Variants of a nanobody against a KTSC domain-containing protein

The target was a KTSC domain-containing protein from Methylomonas.

Target sequence: MKTSNHRHENQIVHAAFLDALSGEFIARTGCGAYVYLNPVDIHRMFNEFQNRGTPVRDYVKQVVKAFLAA

Starting nanobody, numbered sequentially rather than by an antibody scheme: QVQLVETGGGLVQPGGSLRLSCTASGFTIDSADMNWVRQAPGKGLEWLSRIVQIGGRIKYADSVKGRFTISRDNAKNTLYLQMNSLQPDDTAVYFCAREPSILGTELGDFDSWGQGTQVTVSS

The predicted pose of the binder on its target:
Amino acid sequence: MKTSNHRHENQIVHAAFLDALSGEFIARTGCGAYVYLNPVDIHRMFNEFQNRGTPVRDYVKQVVKAFLAA
Amino acid sequence: QVQLVETGGGLVQPGGSLRLSCTASGFTIDSADMNWVRQAPGKGLEWLSRIVQIGGRIKYADSVKGRFTISRDNAKNTLYLQMNSLQPDDTAVYFCAREPSILGTELGDFDSWGQGTQVTVSS
């Protein structure tokens, strides 16, 4: 059975998540997510988000708040 | 300021139709590849459809192919998603998204998707 090519689709969803995450970092600090996080951390956060079911804006607010508190 | 504003969501019965609109400001809708994405309650983001900037080539996720139609109206700077044969599983917040910068180098453009519009399919 030939599966659809979902690699590009997952990249789009991952990038949309990154944009939401960076937007929250910018709102809180003036700098985007890559100032604070390496790509491995961002990918781990994306996978957690996708499995959690938290609305995307709530998730990014929670993790940015937790990151900055640490 | 780059903005995307989704409208047209609402409550609809199974089998019904809705057309979502996504109005862009701060850039022209035909200057980027554009996408529709949704998040159903308790789930992650799901990609739905893409229209490519040049040539307008269109793709759909298997879950919506044949029921959803993406289009754009460059004169109104608006992207559309026509949704037919809606089912309860289509209940979600729907977002339009500009294809993001891979490097994240455009600081003013990081907010490249909107607040979303709620679609609820229920009897």

Every outcome here was judged from predicted interfaces rather than measured affinities, and the structures were likewise computed.

The first mutant made two swaps in the starting nanobody, p.Arg50Ser and p.Glu99Gln. Arg50, in CDR2, lay against the target's His8 and hydrogen-bonded to it, while Glu99, in CDR3, grazed target His8 and Ile12. The modelled interaction got much weaker, so the starting design remained the reference, the best design so far and the parent of the next mutant. The altered nanobody could not be placed reliably on the target. Serine is probably too short to reach the histidine, but its effect could not be separated from that of removing the charge at position 99.

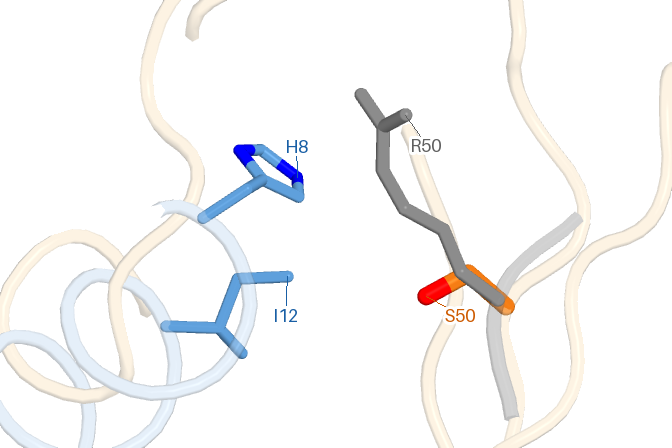
The p.Arg50Ser swap, laid onto the reference pose near target His8 and Ile12, with the old side chain gray, the new one orange and target residues blue. These views use one predicted model apiece and draw its polar contacts as dashes; the text counts only contacts that most of the models share.

The second mutant combined p.Phe110Ile and p.Ser112Pro in CDR3. Phe110 rested on the target's Ile26, and Ser112 just reached target Asp19. The pair was predicted to be helpful, and this mutant became the reference. Ile110 only brushed target Asp19 and Pro112 made no lasting contact, but the binder's framework residue Phe95 now sat against target Val56. A smaller side chain and a stiffer backbone may have let the framework settle differently, though neither swap could be credited alone.

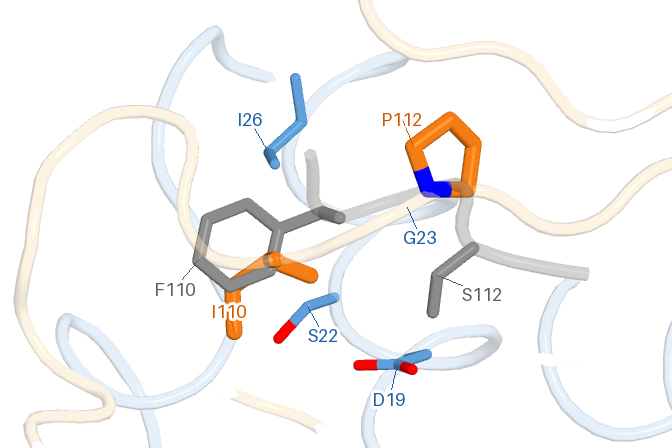
The p.Phe110Ile and p.Ser112Pro swaps with target Asp19, Ser22, Gly23 and Ile26.

Next came p.Asp33Ser in CDR1, with p.Pro112Ser restoring the original serine in CDR3. Neither Asp33 nor Pro112 touched the target consistently. These swaps were predicted to be very harmful and were dropped. No dependable binding pose emerged, and the old contacts did not explain why. An indirect effect on loop shape or overall charge was possible.

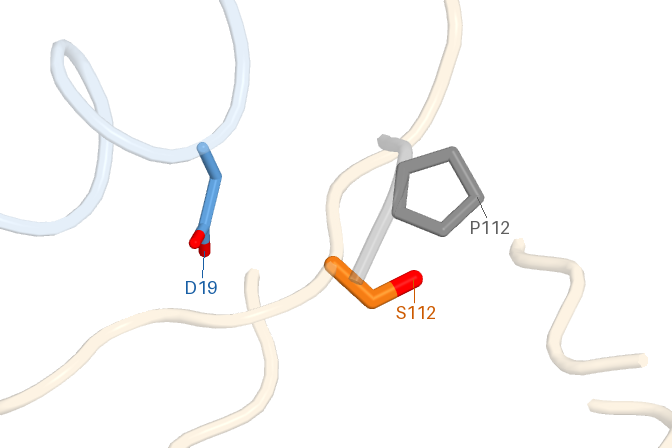
The p.Pro112Ser swap near target Asp19, with the mutant laid onto the reference pose.

The fourth mutant carried p.Arg98Gly and p.Ile110Asn, replacing two CDR3 residues that each skimmed the target's Asp19. The modelled interaction was about as strong as before, and the reference stood. Neither new residue held a contact, and binder Phe95 came away from target Val56. In this pose, those contacts apparently contributed little.

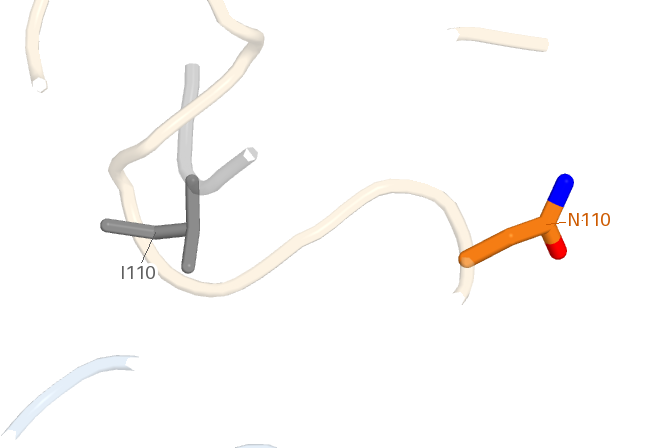
The p.Ile110Asn swap, with the reference laid onto the new pose and no target residue close enough to draw.

In the fifth mutant, p.Asp30Ser in CDR1 accompanied p.Pro100Ala in CDR3. Asp30 had no regular partner on the target, whereas Pro100 leaned on target Ala15. The swaps were predicted to be harmless but brought no gain, so they were not kept. Neither Ser30 nor Ala100 engaged the target, suggesting that the small nonpolar contact made by the proline ring was dispensable.

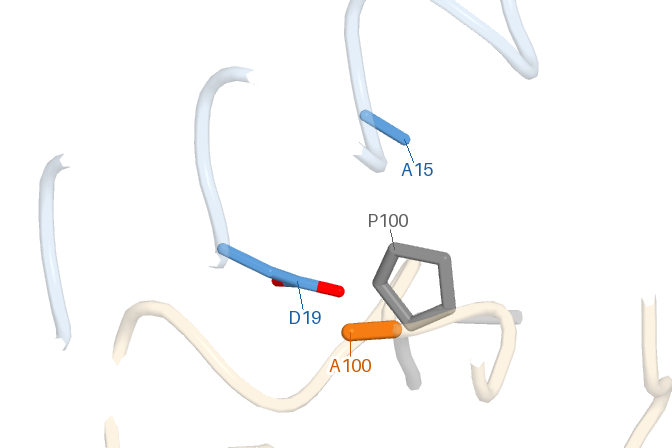
The p.Pro100Ala swap beside target Ala15 and Asp19.

The sixth mutant paired p.Arg50Thr with p.Asp111Tyr. In the current reference, Arg50 touched the target's His8 and Ile12 only lightly, and Asp111 in CDR3 grazed target Asp19. The result was a far weaker modelled interaction, and both swaps were discarded. There was no trustworthy pose from which to read new contacts. A bulky tyrosine might have disturbed CDR3, or the short, branched threonine might have suited position 50 poorly.

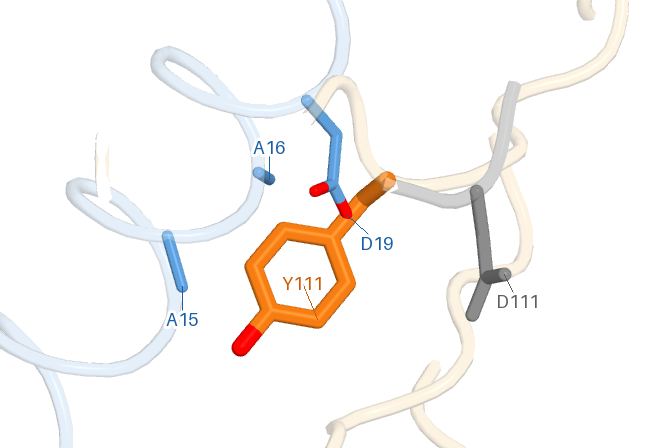
The p.Asp111Tyr swap, laid onto the reference pose, with target Ala15, Ala16 and Asp19.

The seventh mutant repeated p.Asp30Ser, this time with p.Pro100Ser. Of the old residues, only Pro100 had a stable contact, with the target's Ala15. Predicted binding hardly changed, and the reference was retained. Neither serine kept hold of the target, and the contact between binder Phe95 and target Val56 lapsed. With both alanine and serine tolerated, position 100 did not seem to require proline's rigidity.

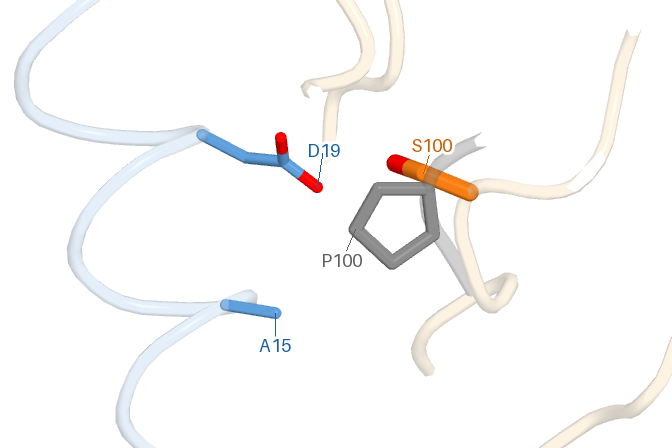
The p.Pro100Ser swap beside target Ala15 and Asp19.

The eighth mutant introduced p.Ile29Val in CDR1 and p.Val52Ser in CDR2, at positions with no persistent target contact. The combination was predicted to be harmless, and it was not carried forward. Val29 and Ser52 also stayed out of the interface. Trimming one side chain and making the other polar probably mattered little because neither was packed against the target.

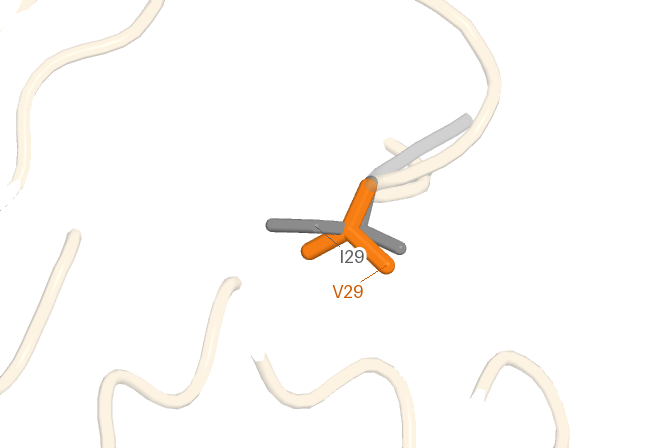
The p.Ile29Val swap, with no target residue near enough to draw.

The ninth mutant combined p.Arg50Val and p.Glu99Tyr. Both old residues made glancing contact with the target's His8 and Ile12. The modelled interaction held roughly level, leaving the reference in place. Val50 had no stable contact, but Tyr99 lay against target Ile12 and Ala15, and binder Ser101 gained a hydrogen bond to target Asp19. An aromatic ring suits that nonpolar stretch of helix, so the new contacts may have offset any cost of losing the arginine.

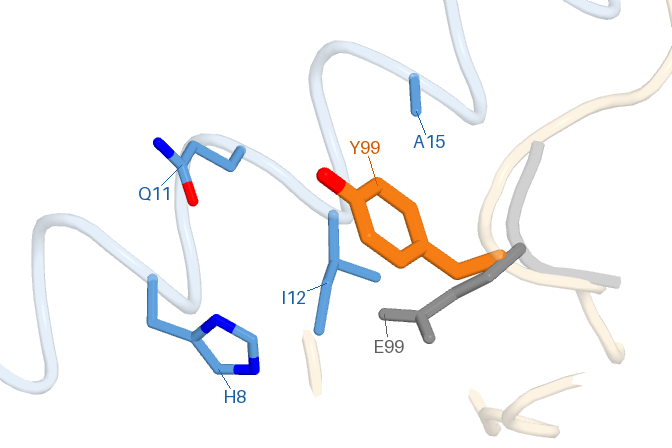
The p.Glu99Tyr swap with target His8, Gln11, Ile12 and Ala15.

The tenth mutant brought together p.Asn35Trp and p.Arg50Leu. Asn35, in CDR1, sat against the target's Ile12, which Arg50 also brushed along with target His8. This pair was predicted to be strongly harmful and was set aside. The binder's placement became uncertain. Tryptophan may have been too large for the space that asparagine occupied against the helix, although a contribution from Leu50 could not be excluded.

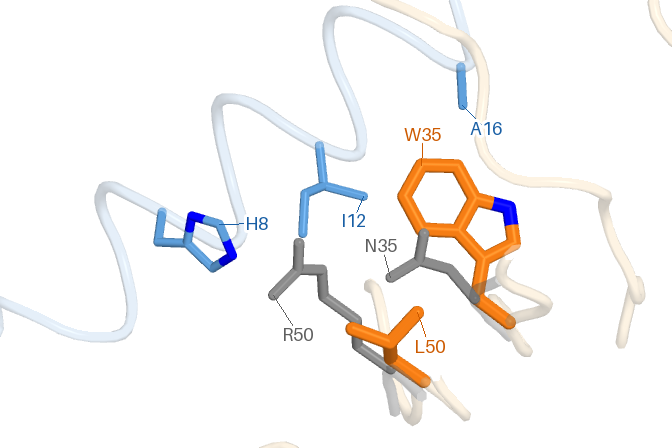
The p.Asn35Trp and p.Arg50Leu swaps with target His8, Ile12 and Ala16.

The eleventh mutant joined p.Ile29Val to p.Glu99Gln. Ile29 lacked a steady contact, and Glu99 just reached the target's His8 and Ile12. The modelled interaction got weaker, so the reference stayed. No reliable pose was obtained. Because Val29 had been tolerated in the eighth mutant, suspicion fell on Gln99, which had also appeared in the first. Loss of negative charge was not a sufficient explanation, however, since uncharged Tyr99 had been accommodated alongside Val50.

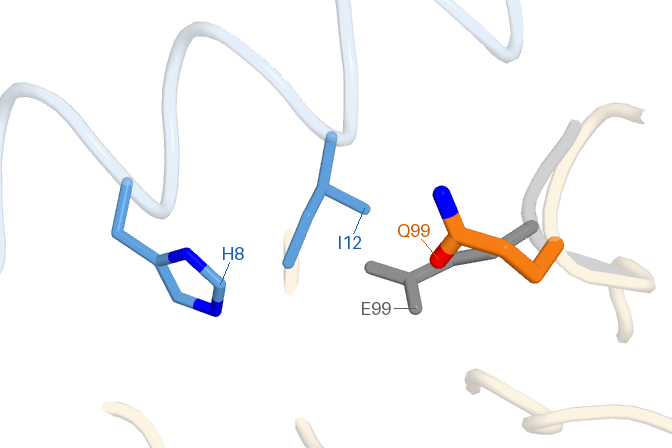
The p.Glu99Gln swap near target His8 and Ile12.

The twelfth mutant placed p.Pro100Arg and p.Ile110Lys in CDR3, where Pro100 rested on the target's Ala15 and Ile110 skimmed target Asp19. Predicted binding fell sharply, and neither swap was kept. The complex had no well-defined arrangement. Although target Asp19 offered a possible salt bridge, two long, positive side chains may have been hard to accommodate beside the alanine-rich helix surface. Smaller, uncharged replacements had been tolerated at both positions.

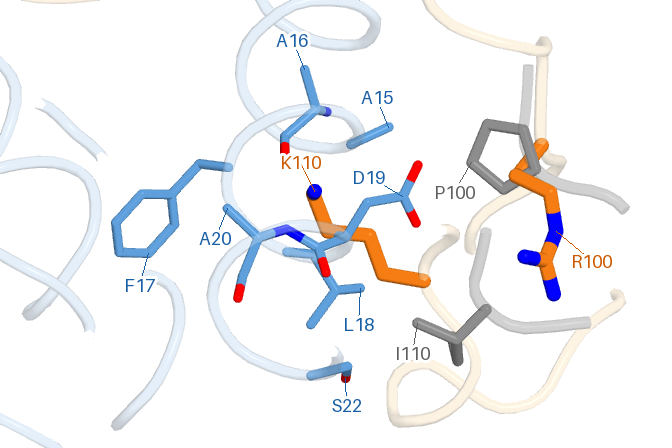
The p.Pro100Arg and p.Ile110Lys swaps, laid onto the reference pose, with target residues including Ala15, Ala16, Asp19 and Ala20.

In the thirteenth mutant, p.Val52Ser was paired with p.Gly108Ser in CDR3. Neither old residue touched the target with any regularity. The swaps were predicted to be harmless, and the reference was unchanged. Both serines remained free of the target, while binder Glu99 settled against target Ile12. That closer contact was evidently not enough to yield a net gain.

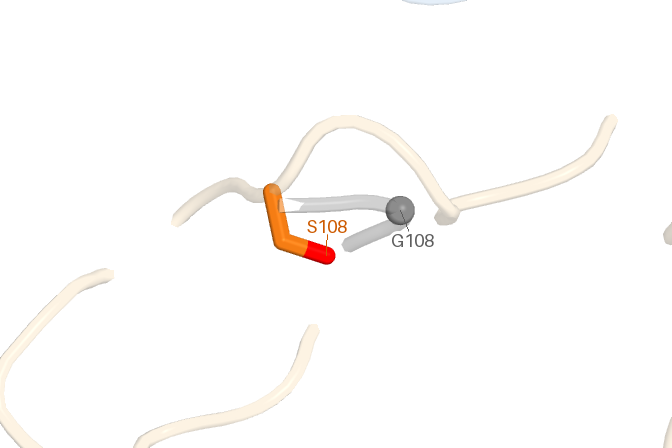
The p.Gly108Ser swap, with the reference laid onto the new pose and no target residue within drawing range.

The fourteenth mutant carried p.Arg50Tyr and p.Arg98Tyr. Arg50 had marginal contacts with the target's His8 and Ile12, as did Arg98 with target Asp19. The modelled interaction got neither clearly stronger nor clearly weaker, and the pair was not adopted. Tyr50 grazed target Ile12, Tyr98 had no lasting partner, and binder Asn35 lost its packing against that same isoleucine. Neither arginine therefore appeared essential, despite the losses predicted for several other mutants involving position 50.

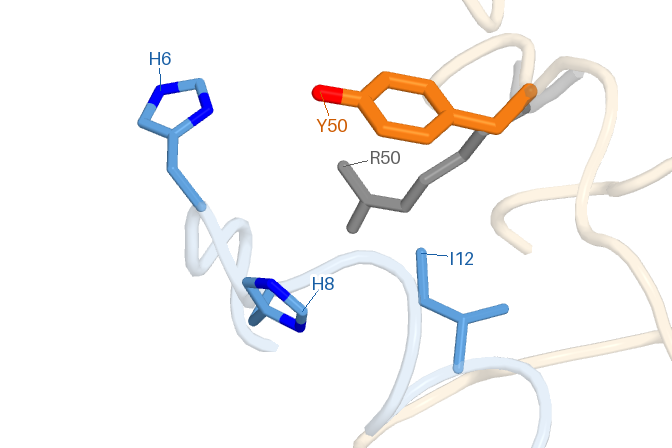
The p.Arg50Tyr swap with target His6, His8 and Ile12.

The fifteenth mutant combined p.Val52Lys with p.Pro112Ser. Neither Val52 nor Pro112 had a consistent target contact. The modelled interaction got much stronger, and this mutant became the reference. The binder shifted on the target, and its Ile110 now nestled against target Ile12, Ala15 and Ala16, while its Phe95 left target Val56. Lys52 made no stable contact, and Ser112 only brushed target Asp19.

The gain probably came indirectly, from seating a branched hydrophobic side chain on a nonpolar face of the helix. Removing proline may have freed CDR3 to do this. Yet the same return to serine had been part of the much weaker prediction for the third mutant, so the accompanying swap mattered, and neither change here could take sole credit.

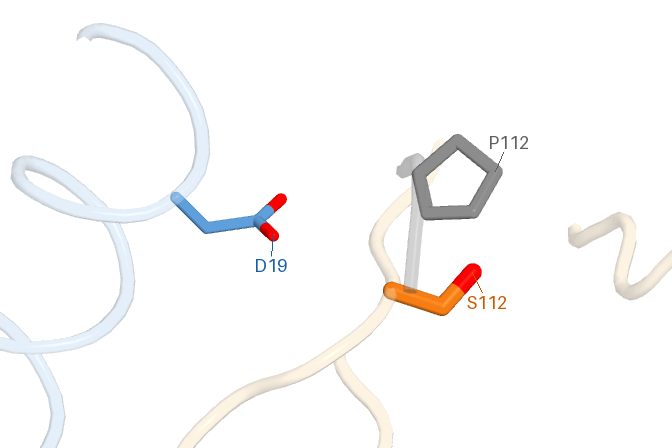
The p.Pro112Ser swap near target Asp19, with the previous reference laid onto the new pose.

The sixteenth mutant made the swaps p.Glu106Gly and p.Gly108Ser in CDR3. In the shifted pose, the backbone of Glu106 hydrogen-bonded to the target's His8, and Gly108 lightly touched target Gln11, Ile12 and Ala15. The pair was predicted to be harmless, with no advantage to carry forward. Neither new residue maintained a contact, which suggested that this part of the loop, including its hydrogen bond, was not a major anchor.

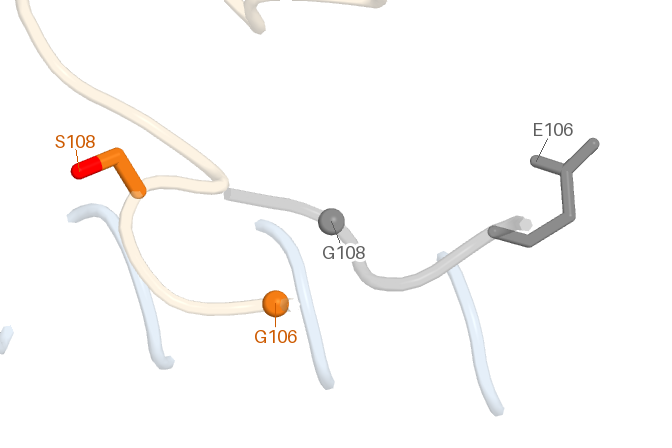
The p.Glu106Gly and p.Gly108Ser swaps, with the reference laid onto the new pose and no target residue close enough to draw.

The seventeenth mutant paired p.Lys59Asn in CDR2 with p.Ile110Met. Lys59 had no regular contact, while Ile110 covered the target's Ile12, Ala15 and Ala16. These swaps were predicted to be harmful, and the reference held. Asn59 stayed clear of the target, and Met110 merely grazed target Asp19, against which binder Trp113 now packed. Loss of the isoleucine's contacts was the likelier cause, with flexible, unbranched methionine fitting the patch less well. Asparagine had been tolerated at position 110 earlier, but before Ile110 occupied this patch.

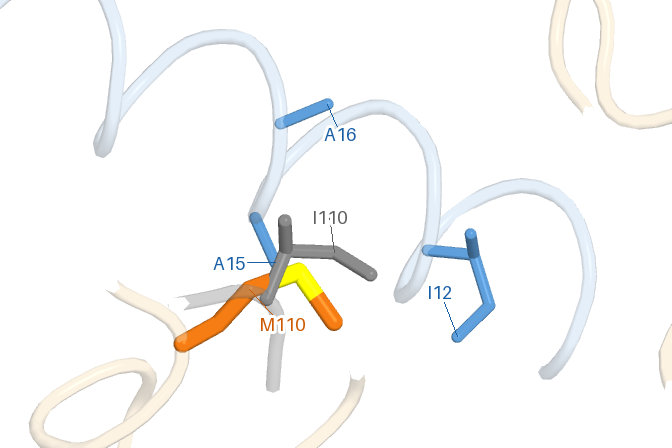
The p.Ile110Met swap with target Ile12, Ala15 and Ala16.

The eighteenth mutant combined p.Glu99Arg with p.Glu106Gly. Glu99 lay against the target's Ile12, and Glu106 made its backbone hydrogen bond to target His8. The modelled interaction got weaker, and the swaps were dropped. Arg99 still rested on target Ile12, while Gly106 lost the hydrogen bond. Since Gly106 had been tolerated in the sixteenth mutant, the charge reversal or extra length at position 99 was the more plausible cause, though the contacts did not show how.

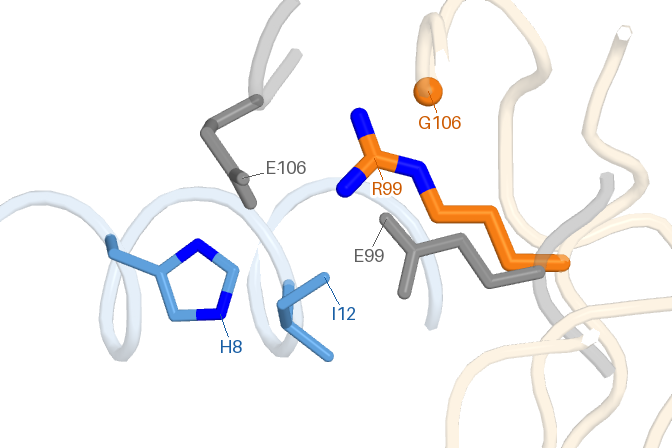
The p.Glu99Arg and p.Glu106Gly swaps with target His8 and Ile12.

The best design overall was the fifteenth mutant. It differed from the start only by p.Val52Lys and p.Phe110Ile, because position 112 had returned to serine. Its modelled interaction was much stronger than that of the starting nanobody, and its interface was predicted with moderate confidence.

Final sequence: QVQLVETGGGLVQPGGSLRLSCTASGFTIDSADMNWVRQAPGKGLEWLSRIKQIGGRIKYADSVKGRFTISRDNAKNTLYLQMNSLQPDDTAVYFCAREPSILGTELGDIDSWGQGTQVTVSS

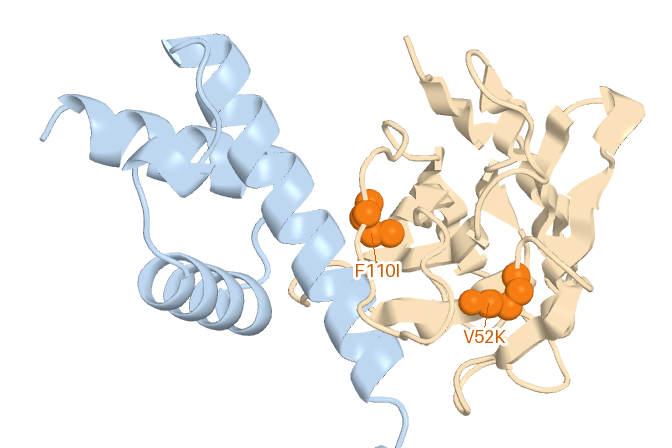
The whole final complex, with the target pale blue, the binder pale orange and the side chains that differ from the start as orange spheres.

The predictions favored a binder that met this target with both its framework and CDR3. Binder Gln39 lay against target Phe49 and Pro55 and hydrogen-bonded to the backbone of target Thr54 and Val56. Large nonpolar side chains supplied further packing: binder Leu45 on target Val13 and Phe49, binder Trp47 on target Glu9 and Ile12, and binder Trp113 on target Ala16, Ala20, Val56 and Arg57, with a hydrogen bond to target Asp19. The backbones of binder Leu45 and Gly114 hydrogen-bonded to target Gln50 and Arg57, respectively. These framework positions were never varied, so their importance was inferred from contacts alone.

In the binder's loops, the predictions favored a branched hydrophobic isoleucine at 110, seated on target Ile12, Ala15 and Ala16, in the company of Lys52 and Ser112. Glutamate suited binder position 99 beside target Ile12, and tyrosine was tolerated there in one pairing. Positions 30, 106 and 108 appeared forgiving. The predictions disfavored mutants with glutamine or arginine at 99, methionine at 110, positive charges at both 100 and 110, bulky aromatics at 35 or 111, serine at 33, or serine, threonine or leucine at 50. Each of those warnings came from paired swaps, so it applied most firmly to the combination tested.